The starting design is a nanobody set against the strands and loops of a DUF1579 domain-containing protein from Chitinophaga.

Target: MENNIQRLKVFEGIWQTKGTGRQEPVITVEGTDTYKWFPGGHFMEHWVDVKMGKEHMQALEMISYDPEKKQFFLQYWNNTGSMSAMHGTVEGNSWTFFSETERGTFTFSADGRQITGTWEQSEDGGKTWKPWMDMVLTKTA

Starting nanobody: QVQLVESGGALVQPGGSLRLSCAASGFTFPVLVLRWYRQAPGKEREWVAGMTSSGDEISYEDSVKGRFTISRDDARNTVYLQMNSLKPEDTAVYYCNVRGFNSYWGQGTQVTVSS

Computed backbone of the complex, before any changes:
């Protein structure tokens, strides 16, 4: 139970983020993602500070673990007043974050200093998934 | 609640023109990209045209380039697709798509090009 939340330690730090959309017109993402423990060690804060195309996006995501579902739970608030939630699972060095319509699969490099991933969307309730954005995060601190 | 409603689809003769509209409402987050897709009977949905929300990047699928124009009216929160020199192979249901952090679709509007 406590060991499950501690698996988030691999994220801890500051990452330089680059993303590239797969469809025209191509959207790029550039900025930083910062992960740090909330006091007490039961939650991890994830701060997003990126530009998506010309739009500046800033967000807070709080990550917890649900032992009944054996899943991470991610709650998200951004600078436009939007809020949402996702679930997460991990196997080995690969993390999957998902909702009914969006799924991200992110894999850590062997040295833990790079994350590569892809965001996908579903139009049929999760039966099929189409990639739309590729991501690379590079640890800087 | 996010809602996209397409209109303007019709039966038209080859060489004719149509303008499709997509009225958008209910967004509480930035829109990043606006796109039109189409789906002919028995085929997969295909991308037709797109523009960034700022309007600084606009692109078209090769078969419609020079004939179709995507545009927007920010005051009316509406996206348009002007279709000129229509051909029978343009016959399809046309869908409006908005990409923010999620993707949203309208219900589609039927365009039929036939003599």
């Amino acid at each position: 139970m406590e060991n499950n939340i501690q698996r988030l330690k691999v994220f801890e730090g500051i990452w330089q983020t680059k993303g590239t959309g797969r469809q025209e017109p191509v959207i790029t993402v550039e900025g930083t993602d910062t992960y740090k423990w909330f006091p007490g060690g039961h939650f991890m804060e994830h701060w997003v500070d990126v530009k998506m195309g010309k739009e500046h996006m800033q967000a807070l995501e709080m990550i917890s673990y649900d032992p009944e579902k054996k899943q991470f739970f991610l709650q998200y608030w951004n600078n436009t007043g939007s809020m949402s939630a996702m679930h997460g699972t991990v196997e080995g060095n690969s993390w999957t974050f998902f909702s009914e319509t969006e799924r991200g699969t992110f894999t850590f490099s062997a040295d833990g200093r790079q994350i590569t991933g892809t965001w996908e969307q579903s139009e049929d309730g999760g039966k099929t998934w189409k990639p739309w954005m590729d991501m690379v995060l590079t640890k800087t601190a | 609640q996010v809602q996209l409603v397409e209109s303007g689809g019709a039966l038209v003769q080859p060489g004719g023109s149509l303008r499709l509209s997509c009225a958008a409402s209910g967004f509480t987050f930035p829109v990043l990209v606006l796109r039109w897709y189409r789906q002919a009977p028995g085929k997969e949905r295909e991308w037709v045209a797109g523009m960034t929300s700022s309007g600084d990047e606009i692109s078209y699928e090769d078969s419609v380039k020079g004939r179709f124009t995507i545009s927007r009216d920010d005051a009316r929160n509406t996206v348009y697709l002007q279709m000129n020199s229509l051909k029978p192979e343009d016959t399809a249901v046309y869908y409006c798509n908005v990409r923010g952090f999620n993707s949203y679709w309208g219900q589609g509007t039927q365009v039929t090009v036939s003599s």

All structures and binding effects here are computed, not measured in a laboratory. Numbering runs sequentially along each chain, without an antibody scheme.

In CDR1, P30, L32 and V33 cover the target's P25, I27, M52, E55 and T80, while R35 hydrogen-bonds to the backbone of the target's Q23–P25 loop. The binder's D56 (CDR2), R99 (CDR3) and R45 (framework) form salt bridges with target K54, E102 and E123, respectively. Each trial mutates the reference, the best design so far.

## Trial 1

True or false: compared with the reference, R99E+N102R changes predicted binding very little.

Prediction: False; binding deteriorates. Binder position 99 loses its salt bridge to target E102 and hydrogen bond to Q121, while R102 gains a bond to target S84. Placing like charges together may outweigh that gain.

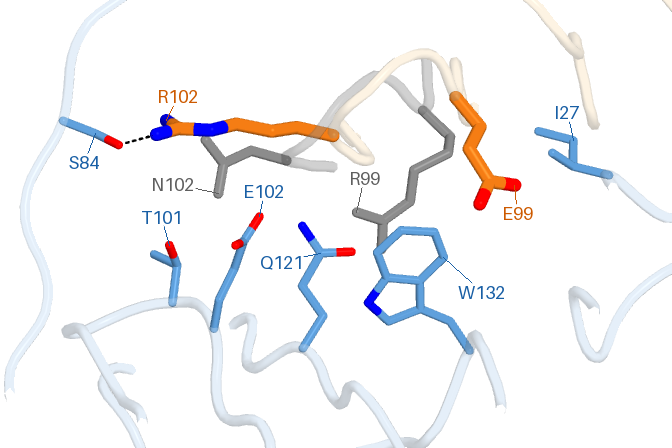
R99E+N102R, with old side chains gray, new ones orange and target residues, including S84, E102 and Q121, blue. The close-ups each come from a single predicted structure, whose polar contacts are dashed; the text follows the consensus of the predictions, so the two can differ.

## Trial 2

Does E57S bring about stronger predicted binding than the reference's?

Prediction: No; binding roughly matches the reference, which stays. Either side chain at this CDR2 position only grazes target P25, suggesting it contributes little.

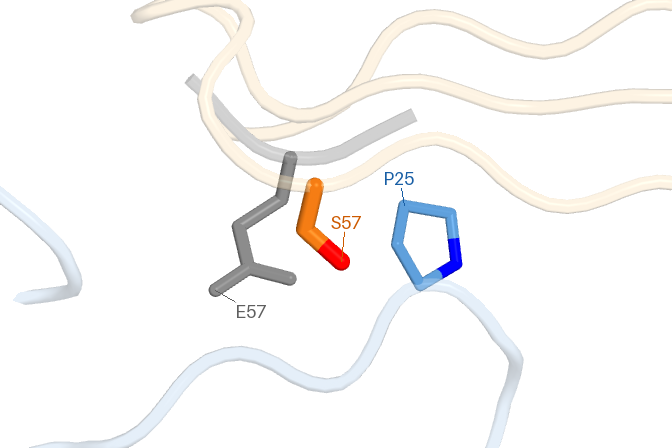
E57S beside target P25.

## Trial 3

Would S53K+E57F be expected to bind better or worse than the reference?

Prediction: Far worse. In CDR2, K53 gains a salt bridge to target E55 and F57 remains peripheral, but binder R35, Y37 and W47 lose hydrogen bonds to the Q23–P25 loop. Those losses may cost more than the bridge provides.

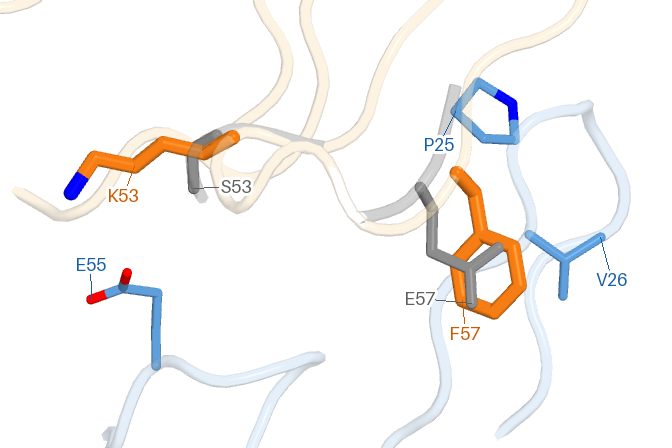
S53K+E57F with target P25, V26 and E55.

## Trial 4

True or false: V33L+R99V leaves predicted binding close to the reference's.

Prediction: False; binding deteriorates sharply. In the reference, V33 rests against target P25 and I27, and R99 pairs with target E102. Leucine may crowd its site and valine cannot form a salt bridge, but the variant has no reliable placement to confirm either idea.

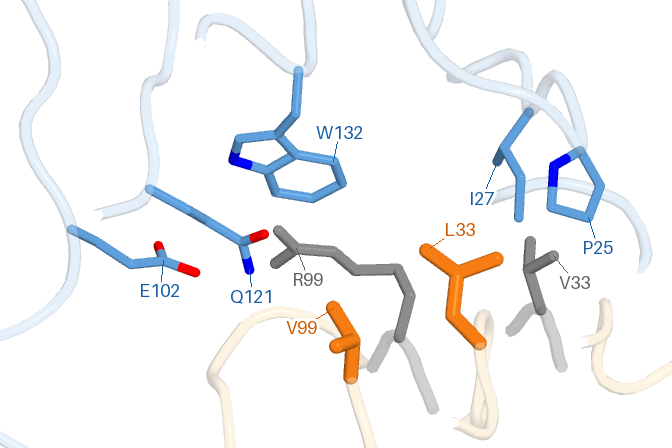
V33L+R99V with target P25, I27, E102, Q121 and W132.

## Trial 5

Does R35I+F101L strengthen predicted binding over the reference?

Prediction: No, binding weakens greatly, and the binder's position becomes uncertain. Isoleucine cannot reproduce R35's hydrogen bonds to the target loop, a plausible cause, though the CDR3 mutation is not tested separately.

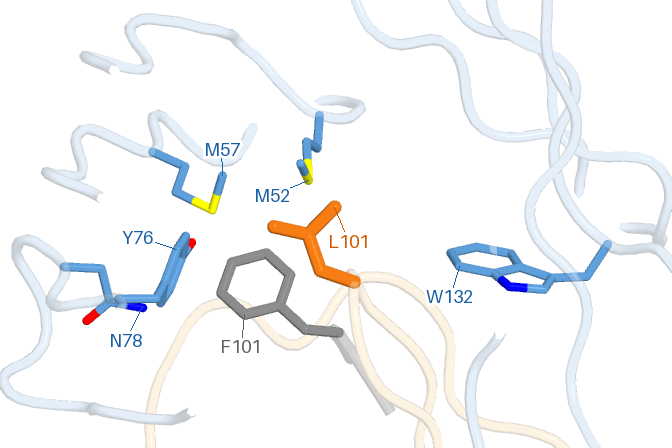
F101L with target M52, M57, Y76, N78 and W132.

## Trial 6

Would G50T be expected to bind better or worse than the reference?

Prediction: Much worse, with no dependable docked structure. G50 in CDR2 lies just within reach of target P25, and there may be no room for a branched side chain.

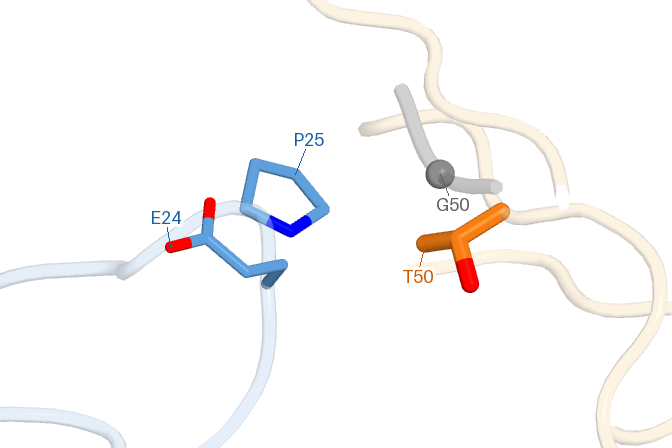
G50T near target E24 and P25.

## Trial 7

True or false: relative to the reference, P30Y+G100V hardly alters predicted binding.

Prediction: False; binding declines. Binder Y30 still meets target E55 and T80, V100 only skims target W132, and binder F101 gains packing against W119 and W132. Binder S59 leaves target E24, but the contacts do not clearly explain the decline.

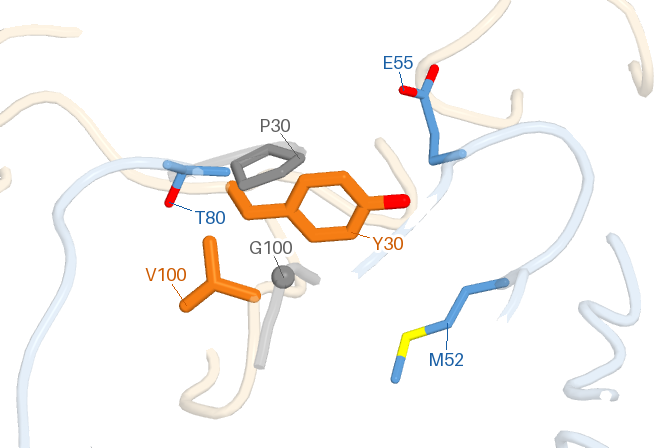
P30Y+G100V with target M52, E55 and T80.

## Trial 8

Does F29D give stronger predicted binding than the reference?

Prediction: Yes, and the variant becomes the reference. In CDR1, phenylalanine only brushes target T80 and S82, and aspartate makes little contact either. A small polar residue may suit these hydroxyl-bearing neighbours better, although it forms no bond to them in this model.

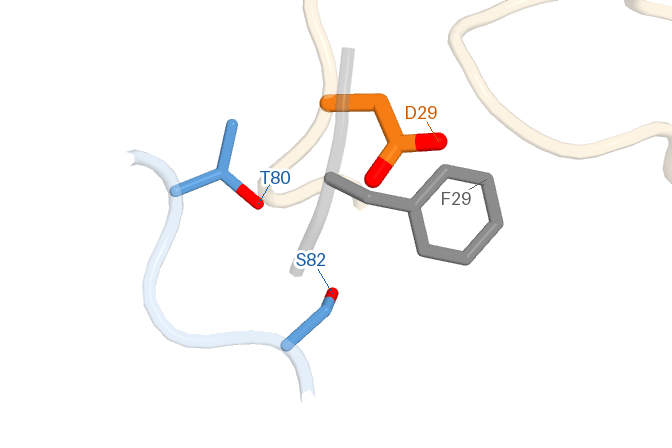
F29D beside target T80 and S82.

## Trial 9

Would R35W be expected to bind better or worse than the reference?

Prediction: Neither; about the same, so R35 stays. Tryptophan lies against target Q23 and E24 and keeps only the backbone bond to E24. Its packing, or new bonds from binder D29 to target T80 and S82, may compensate.

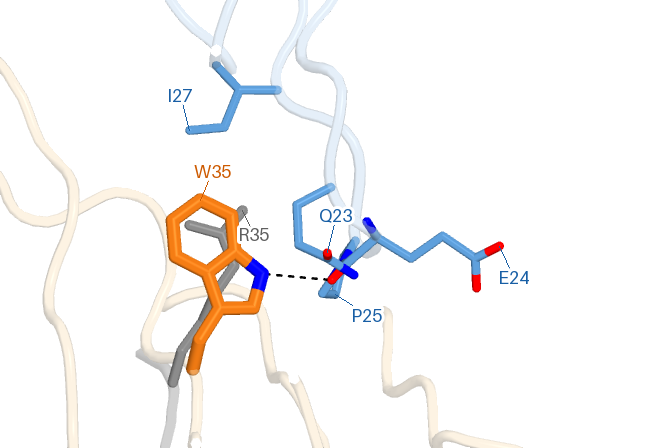
R35W with target Q23, E24, P25 and I27.

## Trial 10

True or false: R35K+S59V differs very little from the reference in predicted binding.

Prediction: False; binding worsens. Binder K35 bonds to target Q23 but lacks arginine's hold along the backbone, while V59 and W47 no longer hydrogen-bond to target E24. Valine's added packing on target P25 seems insufficient compensation.

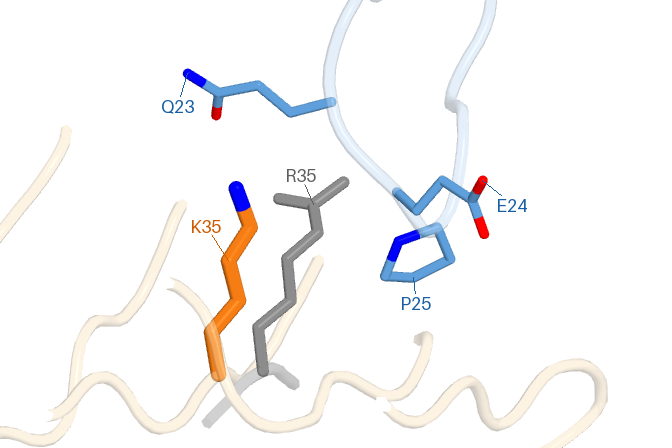
R35K with target Q23, E24 and P25.

## Trial 11

Does D29L+R99I improve on the reference's predicted binding?

Prediction: No, binding weakens severely, and no trustworthy arrangement emerges. In this reference, R99 leans on target I27 and W132, while D29 scarcely reaches target T80. Branched hydrophobic residues appear unsuitable at one or both positions.

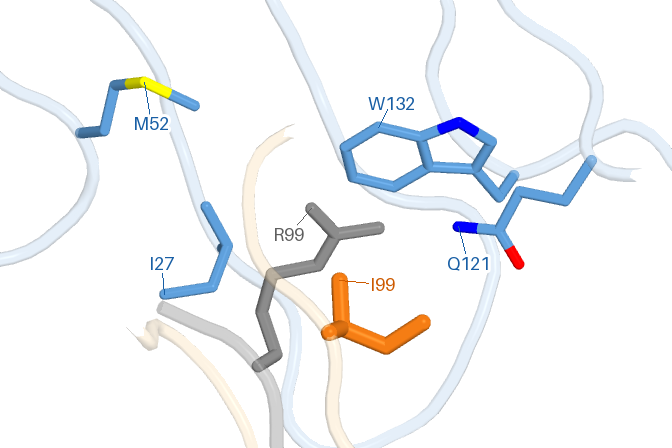
R99I with target I27, M52, Q121 and W132.

## Trial 12

Would F101L+S103G be expected to bind better or worse than the reference?

Prediction: Better, and both CDR3 mutations carry forward. L101 stays against target M52 and M57 but trades E55 and T80 for Y76, a more hydrophobic setting that plausibly suits leucine. G103 bonds to target Q121 through its backbone, and binder D29 gains hydrogen bonds to target N78, T80 and S82. Either mutation could be responsible.

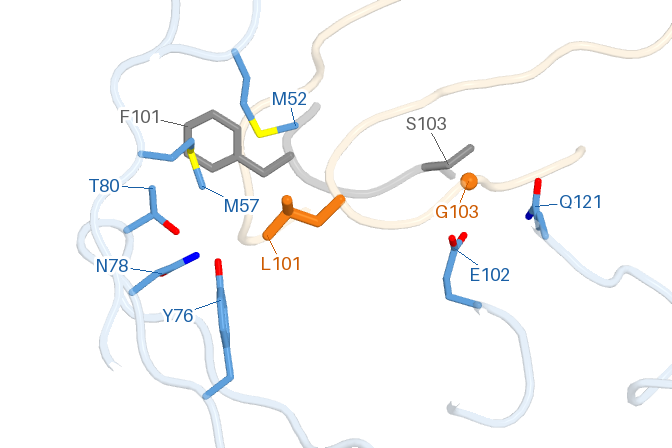
F101L+S103G with target M52, M57, Y76 and Q121.

## Trial 13

True or false: compared with the reference, D29W+V33F changes predicted binding very little.

Prediction: False; binding deteriorates greatly, and the binder shifts. Position 29 abandons its hydrogen bonds for packing on target M52, M57 and W132. Binder F33 loses target I27, and R35 releases target Q23. The added bulk probably displaces the nanobody from a better fit.

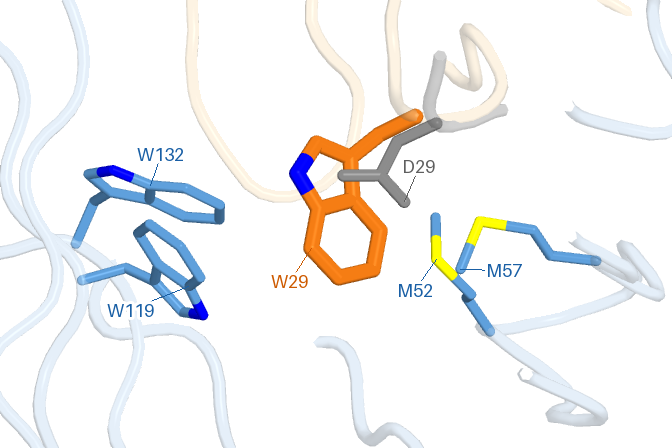
D29W with target M52, M57, W119 and W132, the old binder overlaid on the new pose.

## Trial 14

Does P30Q+L32V bring about stronger predicted binding than the reference's?

Prediction: Yes, and both mutations join the reference. Binder Q30 retains proline's packing and adds a hydrogen bond to the backbone of target H56. The smaller V32 still reaches target I27, M52 and E55, and binder S53 now bonds to E55. Adding polar bonds while largely preserving packing may explain the pair's gain.

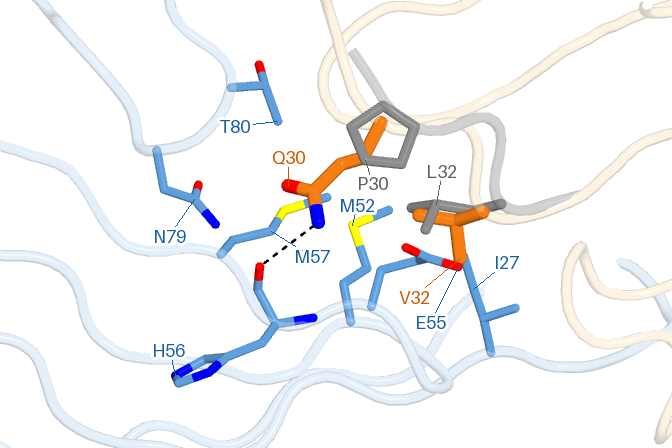
P30Q+L32V with target I27, M52, E55, H56 and T80.

## Trial 15

Would D29R+V32A be expected to bind better or worse than the reference?

Prediction: Worse. Binder R29 rests on target T80 without aspartate's bond to S82, and A32 keeps target M52 but loses I27 and E55. Alanine is probably too short, though either loss could matter.

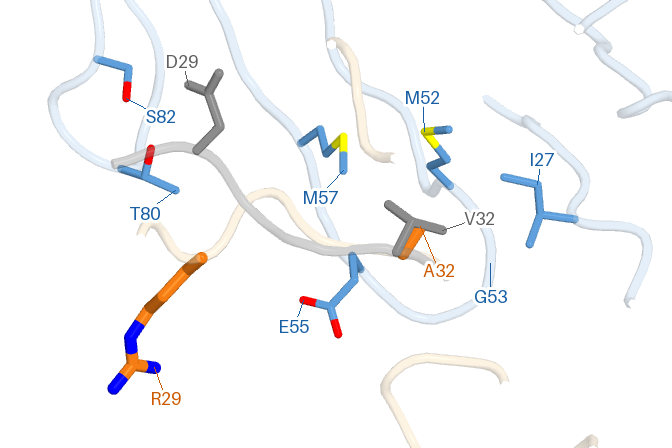
D29R+V32A with target I27, M52, E55, T80 and S82.

## Trial 16

True or false: M51V+E57L leaves predicted binding near the reference's.

Prediction: False; binding falls steeply, and the binder cannot be placed with confidence. Both original CDR2 residues lie at the fringe of target P25, so their contacts do not explain the result.

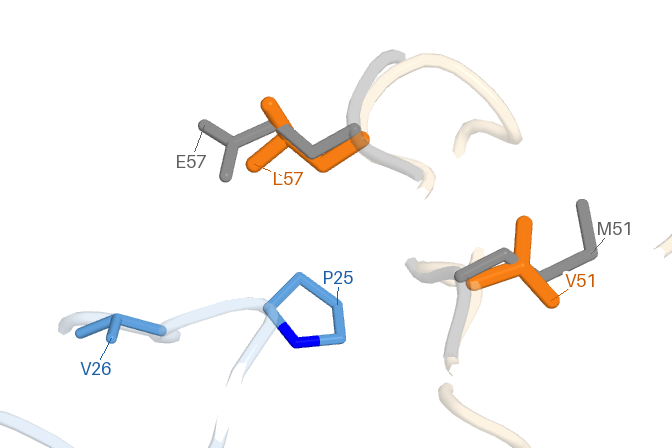
M51V+E57L near target P25 and V26, the variant overlaid on the earlier design's pose.

## What the target wants

The best design comes from trial 14 and carries F29D+P30Q+L32V+F101L+S103G. Its interface is modelled confidently, and it is predicted to bind far better than the start.

Final nanobody: QVQLVESGGALVQPGGSLRLSCAASGFTDQVVVLRWYRQAPGKEREWVAGMTSSGDEISYEDSVKGRFTISRDDARNTVYLQMNSLKPEDTAVYYCNVRGLNGYWGQGTQVTVSS

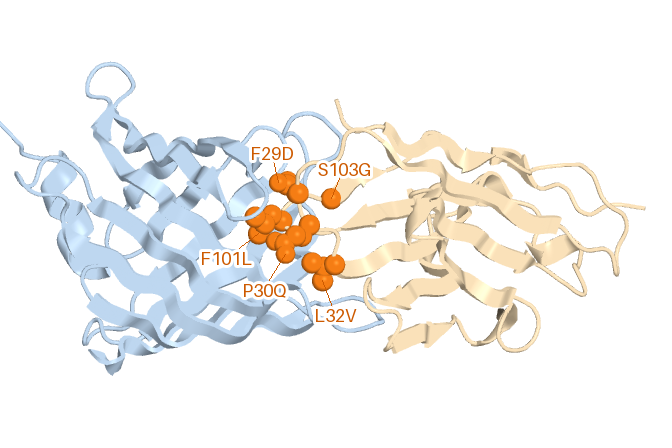
The final complex, with the target pale blue, the binder pale orange and side chains changed from the start as orange spheres.

In CDR1, the predictions favor aspartate at 29 beside target S82, glutamine at 30 reaching the backbone of target H56, and valines at 32 and 33 around target I27. Position 35 does best holding the target's Q23–P25 loop, with arginine or, comparably, tryptophan.

In CDR3, they favor arginine at 99 against target E102, Q121 and W132, leucine at 101 on target M57 and Y76, and glycine at 103 bonding through its backbone. The salt bridges from binder R45 and D56 persist but are untested.

Most evidence comes from paired mutations, so individual preferences remain tentative. The predictions argue against replacing binder R99, putting threonine at 50, enlarging 33, shrinking 32 to alanine, or gaining a new contact at the expense of the hydrogen bonds along the Q23–P25 loop.